# Shaping a minibinder against a Dictyobacter glyoxalase

The surface in question, on a glyoxalase from Dictyobacter, was a spread of strands and flanking loops, with methionines and aromatic rings lying among polar and charged side chains. A helical minibinder of 91 residues covered it. Every structure here was predicted, and every verdict on binding was computed from those structures rather than measured.

The target: MPLDLYMVGLLPRDMEKSLAFYRQLGLELPADSEGRPHVQVQMKGDITFFLNSMIPLDRQHAQGVVLEFYVRDRAIVEAKYAELTGLGYHSYQAPNFSETINAYFAMINDPDGNIVMLTAD

The starting binder: SLPPSAQINQYIDEAWFYLGDGKELEKVAKALRQLAKFVKDNPDLTKSQLRQVFDAARLILMFAQAQFGKDKPEVIEIDKAVALVMKALER

A script made each mutant from the incumbent, the best design so far. Throughout, swapped residues belong to the binder, and the partners they touched to the target.

## Glutamine 65 to alanine, lysine 70 to glutamine

Gln65, on helix 3, grazed the target, while Lys70, in a loop, hydrogen-bonded to Asn96 and the Phe97 backbone. The mutant ranked about the same and was set aside. Gln70 only brushed Asn96, suggesting those bonds contributed little.

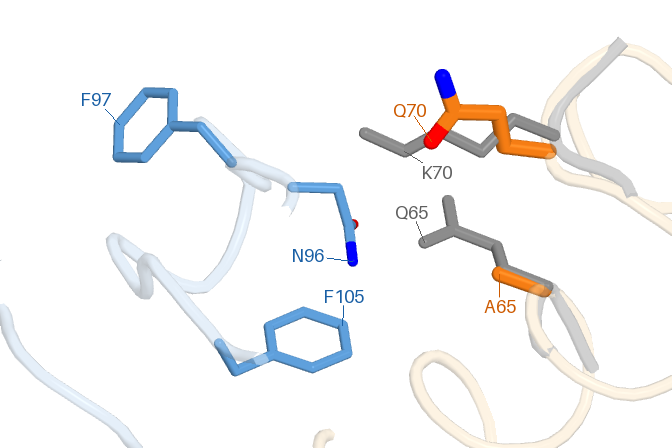
Lysine 70 to glutamine and glutamine 65 to alanine, old side chains gray and new orange, with target Asn96, Phe97 and Phe105 blue. In every panel, a dashed line is a polar contact in that particular model; the text counts only contacts that most of the models share.

## Aspartate 13 to glutamate, valine 82 to leucine

Asp13, on helix 1, salt-bridged Arg36 and touched Pro37; Val82, on helix 4, met Thr100. Predicted binding hardly moved, so the incumbent stayed. Both longer side chains kept their partners, consistent with their conserved chemistry.

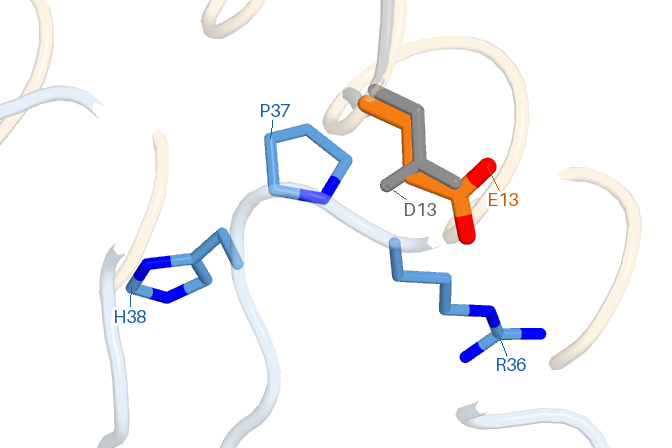
Aspartate 13 to glutamate, beside target Arg36, Pro37 and His38.

## Aspartate 13 to tyrosine, arginine 51 to threonine

Asp13 paired with Arg36, and Arg51 with Asp46, also touching Tyr6, Gln42 and Thr48. The calculation had no real preference, and the incumbent remained. Thr51 lost steady contact, while Tyr13 lay along Gly35, Arg36 and Pro37. Either the salt bridges were dispensable or new contacts compensated.

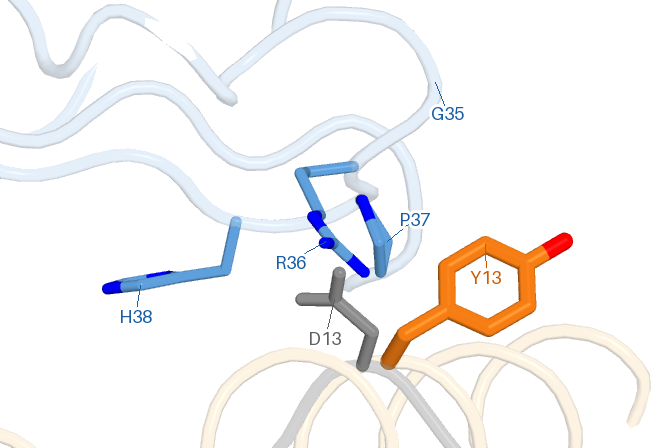
Aspartate 13 to tyrosine, with target Gly35 through His38.

## Alanine 56 to proline, leucine 61 to valine

Ala56 skimmed Gln40, and Leu61 rested on Thr100. This mutant ranked roughly level and was not kept. Pro56 met His38 and Gln40, and Val61 met Ile101. Proline's usual cost within a helix may have offset the added contact.

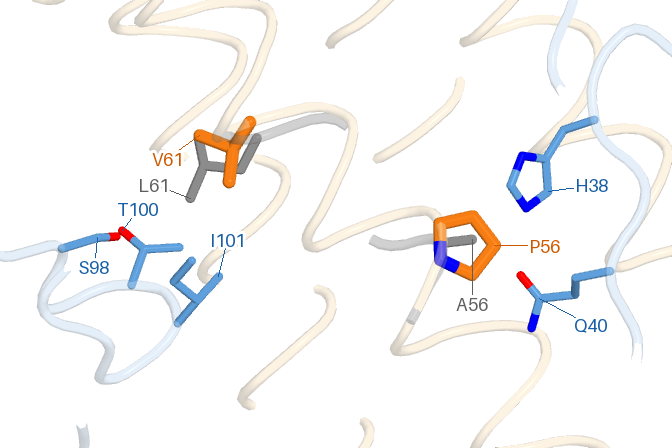
Leucine 61 to valine and alanine 56 to proline, near target His38, Gln40, Thr100 and Ile101.

## Tryptophan 16 to phenylalanine, methionine 62 to lysine

Trp16 sat against Pro37, His38, Asn52, Met54 and Ile55; Met62 against Ile101, Phe105 and Met117. The pair was predicted to improve binding and was carried forward.

Phe16 retained His38, Asn52 and Ile55. Lys62 kept methionine's partners, hydrogen-bonded to Thr119 and took over a salt bridge to Glu68 from the binder's Arg58. A greasy stem with a charged tip plausibly suited this mixed site, though neither swap was tested alone.

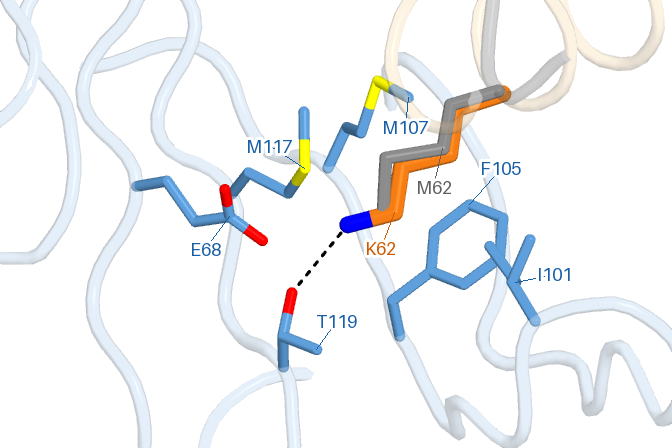
Methionine 62 to lysine, among target Glu68, Ile101, Phe105, Met117 and Thr119.

## Phenylalanine 17 to tryptophan, glutamine 67 to aspartate

Phe17 touched Met54, and Gln67 touched Pro56. The mutant ranked better and became the incumbent. Trp17 spanned Pro37 and Met54, while Asp67 hydrogen-bonded to Tyr92. The broader ring, the new bond or both could have helped.

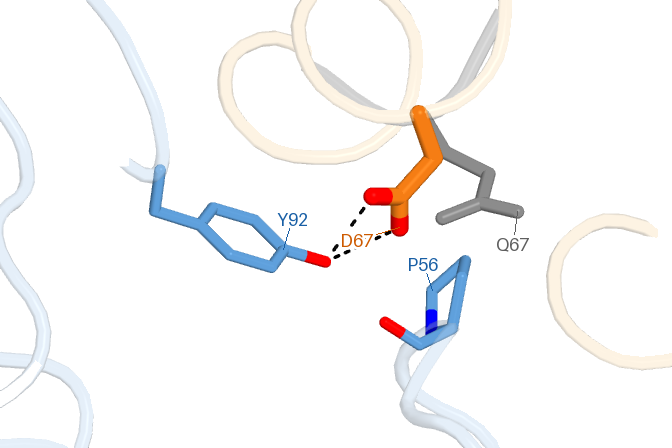
Glutamine 67 to aspartate, with target Pro56 and Tyr92.

## Aspartate 55 to histidine, alanine 66 to leucine

Asp55 hydrogen-bonded to Tyr6 and Thr48 beside Met7; Ala66 nestled against Tyr92 and Gln93. By the model, this mutant was far less likely to bind, and it was dropped. It could not be placed reliably, so crowding by either larger residue remained a guess.

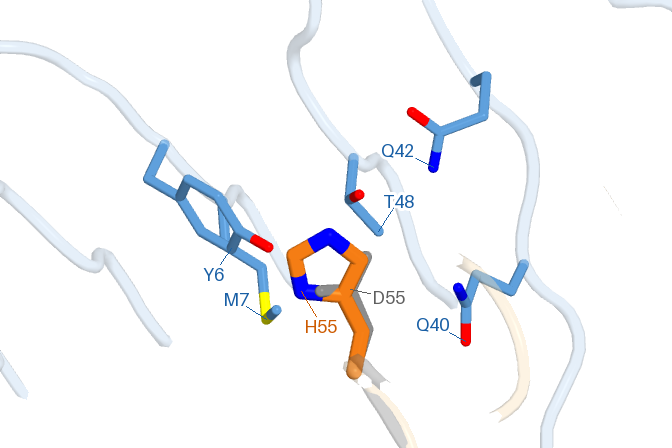
Aspartate 55 to histidine, overlaid on the earlier pose near target Tyr6, Met7 and Thr48.

## Phenylalanine 16 to glutamine, aspartate 67 to glutamate

Phe16 now contacted Pro37, His38, Asn52 and Ile55, and Asp67 bonded to Tyr92. The calculation strongly disfavored the swaps, leaving the incumbent in place. No trustworthy complex emerged. Losing the ring was one possible cause, lengthening the acid another.

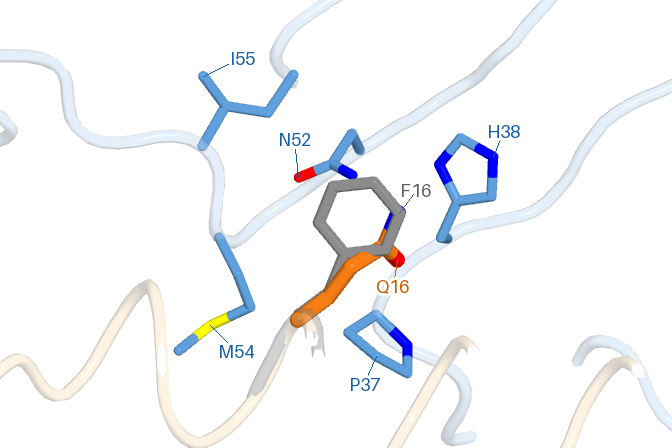
Phenylalanine 16 to glutamine, overlaid on the earlier pose near target Pro37, His38 and Ile55.

## Phenylalanine 16 to leucine, glutamine 65 to lysine

Phe16 occupied that same patch, while Gln65 lightly touched Gln93 and Asn96. The mutant ranked far worse and was discarded. Its placement was again uncertain. Position 16 seemed to need a ring beyond mere hydrophobicity, although Lys65 could have shared the blame.

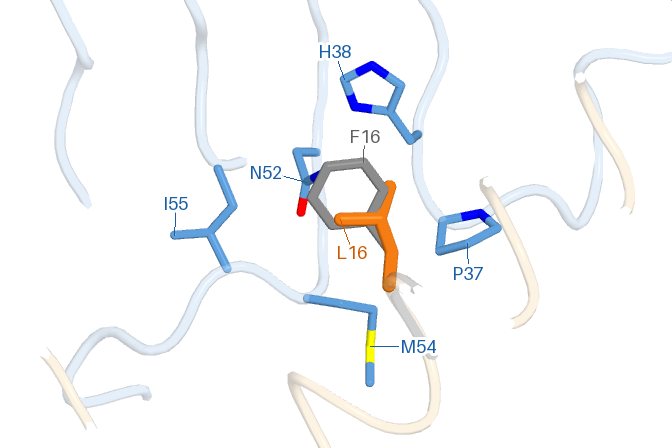
Phenylalanine 16 to leucine, overlaid on the earlier pose near target His38, Asn52 and Ile55.

## Leucine 61 to methionine, isoleucine 76 to leucine

Leu61 leaned on Thr100; Ile76 had no lasting target partner. The mutant was predicted to bind more tightly, and both swaps were kept. Met61 reached Ile101, while Leu76 stayed off the interface. The binder's Arg58 gained a hydrogen bond to the Ile101 backbone, and its Gln65 one to Asn96. Valine had also reached Ile101 without a gain, so subtler repacking may have mattered.

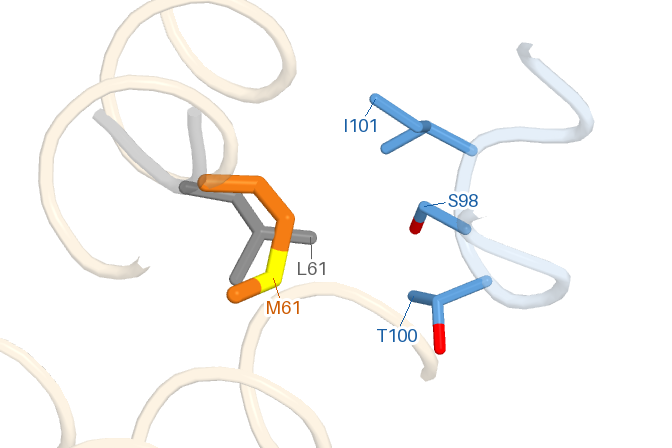
Leucine 61 to methionine, beside target Ser98, Thr100 and Ile101.

## Lysine 62 to methionine, glutamine 65 to aspartate

Lys62 engaged Glu68 and Thr119 amid hydrophobic neighbours, and Gln65 bonded to Asn96. These swaps were predicted to impair binding greatly and were rejected. Met62 kept most of the packing, but all those polar links vanished. That supported a role for lysine's amine without separating it from the effect of Asp65.

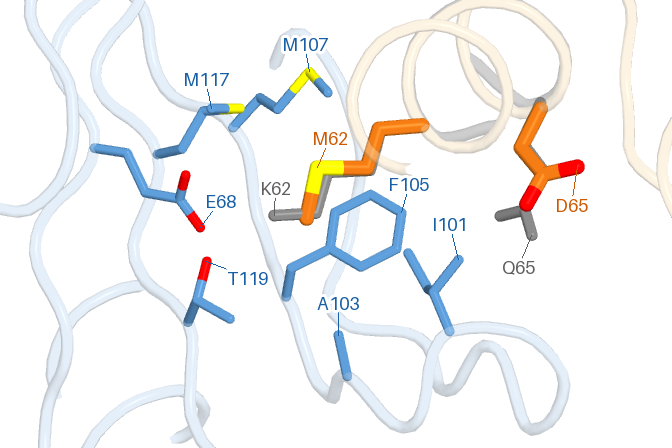
Lysine 62 to methionine and glutamine 65 to aspartate, with target Glu68, Phe105 and Thr119.

## Leucine 19 to arginine, alanine 66 to isoleucine

Leu19 grazed Ile55. Ala66 fitted against Tyr92, Gln93 and Met107, its backbone bonding to Gln93. The incumbent held, as the mutant ranked far worse. Arg19 made only glancing contacts; Ile66 kept its neighbours but lost the bond. The binder's Phe63 and Asp67 also lost contacts, perhaps because added bulk nudged helix 3.

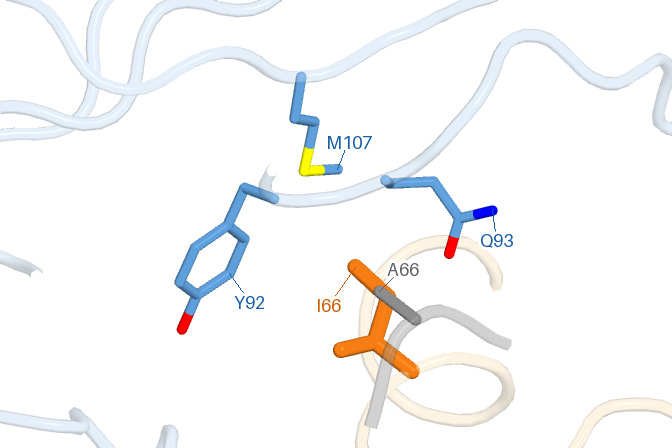
Alanine 66 to isoleucine, with target Tyr92, Gln93 and Met107.

## Tryptophan 17 to tyrosine, aspartate 55 to glutamate

Trp17 covered Pro37 and Met54, and Asp55 bonded to Tyr6 and Thr48. Modelled binding was essentially unchanged, so neither swap was adopted. Tyr17 merely skimmed its partners, while Glu55 kept Tyr6 and Met7 but lost Thr48. Both positions apparently allowed some latitude.

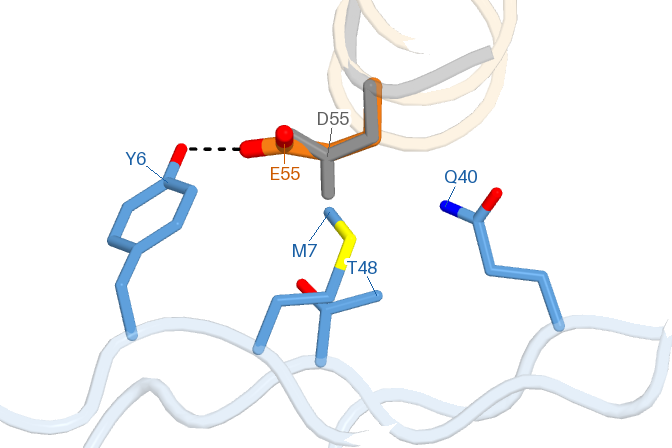
Aspartate 55 to glutamate, near target Tyr6, Met7, Gln40 and Thr48.

## Phenylalanine 54 to valine, aspartate 67 to arginine

Phe54 scarcely reached Tyr6, whereas Asp67 bonded to Tyr92 and the Leu57 backbone. Predicted to bind far more weakly, the mutant was abandoned. Arg67 lay on Pro56 with neither bond, and Val54 had no stable contact. Arginine probably could not replace a hydrogen-bond acceptor, though shrinking residue 54 might also have loosened the binder itself.

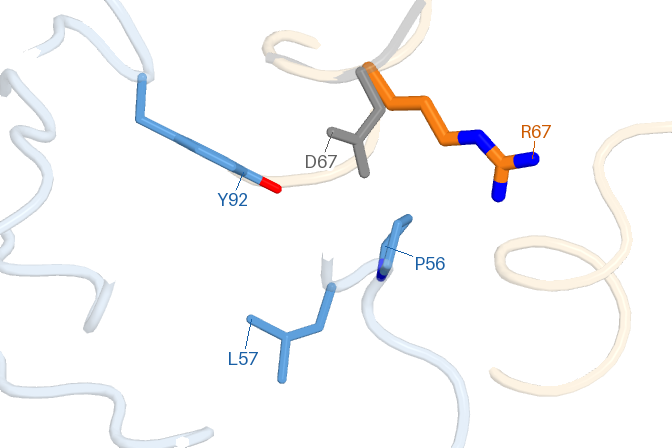
Aspartate 67 to arginine, beside target Pro56, Leu57 and Tyr92.

## Phenylalanine 16 to tyrosine, lysine 62 to arginine

Phe16 lay in the patch around His38, and Lys62 reached Glu68 and Thr119. The calculation disfavored this mutant, and the incumbent stood. Tyr16 kept the same partners; Arg62 kept the polar links but lost Met117, and the binder's Ile12 left His38. These small differences did not clearly explain the result.

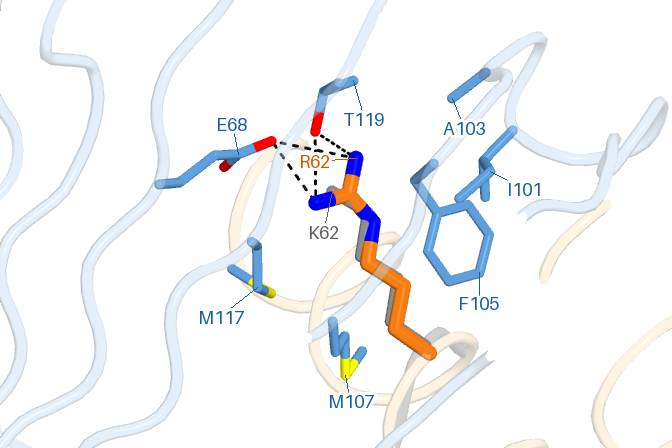
Lysine 62 to arginine, among target Glu68, Phe105, Met117 and Thr119.

## Aspartate 55 to glutamate, phenylalanine 63 to tyrosine

Asp55 bonded to Tyr6 and Thr48, while Phe63 was surrounded by Ile55, Pro56, Tyr92, Met107, Ile115 and Met117. The model judged binding far less likely, and the swaps were dropped. No dependable arrangement was found. Since Glu55 had been tolerated earlier, suspicion fell on Tyr63, whose hydroxyl would be costly to bury in a greasy pocket.

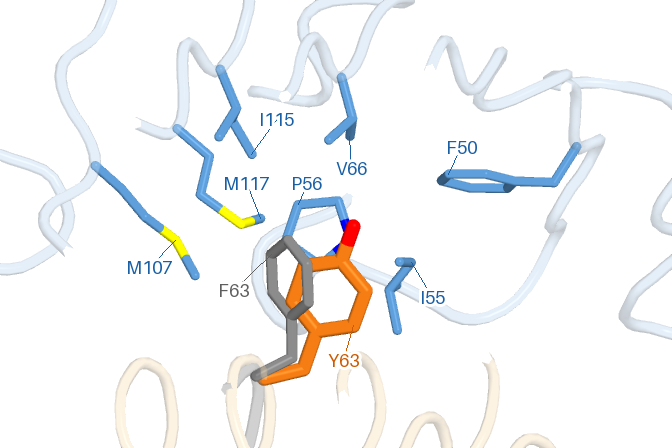
Phenylalanine 63 to tyrosine, overlaid on the earlier pose among target Ile55, Met107, Ile115 and Met117.

## What this target wanted

The best design carried Phe16, Trp17, Met61, Lys62, Asp67 and Leu76 as its changes. It ranked far better than the start, with a confidently predicted interface.

Its sequence: SLPPSAQINQYIDEAFWYLGDGKELEKVAKALRQLAKFVKDNPDLTKSQLRQVFDAARLIMKFAQADFGKDKPEVLEIDKAVALVMKALER

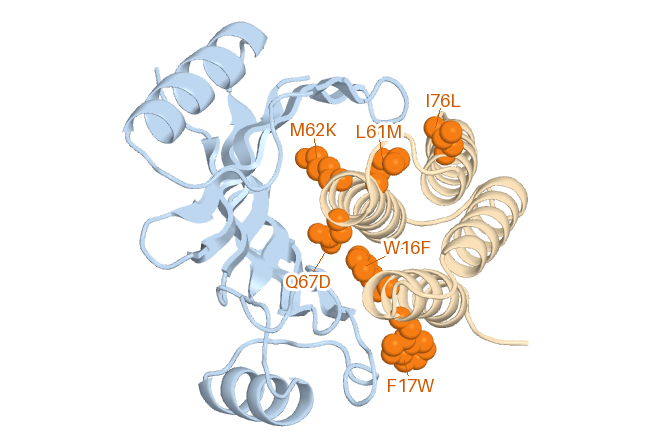
The final complex, target pale blue and binder pale orange, with side chains changed from the start as orange spheres.

The predictions favored an interface carried mainly by helices 1 and 3. On helix 1, that meant phenylalanine at 16 against the target's His38 and Ile55, with another aromatic at 17. On helix 3, it meant an acid at 55 facing Tyr6, methionine at 61 against Ile101, lysine at 62 reaching Glu68, phenylalanine at 63 in the hydrophobic pocket, a small residue at 66, and aspartate at 67 bonding to Tyr92 and Leu57. Binder positions 13, 51, 70 and 82 appeared more forgiving.

The calculation disfavored mutants that removed the ring at 16, put histidine at 55, replaced lysine at 62 or aspartate at 67, added a hydroxyl at 63, or enlarged 66. Because the swaps always came in pairs, each single-position preference remained an inference.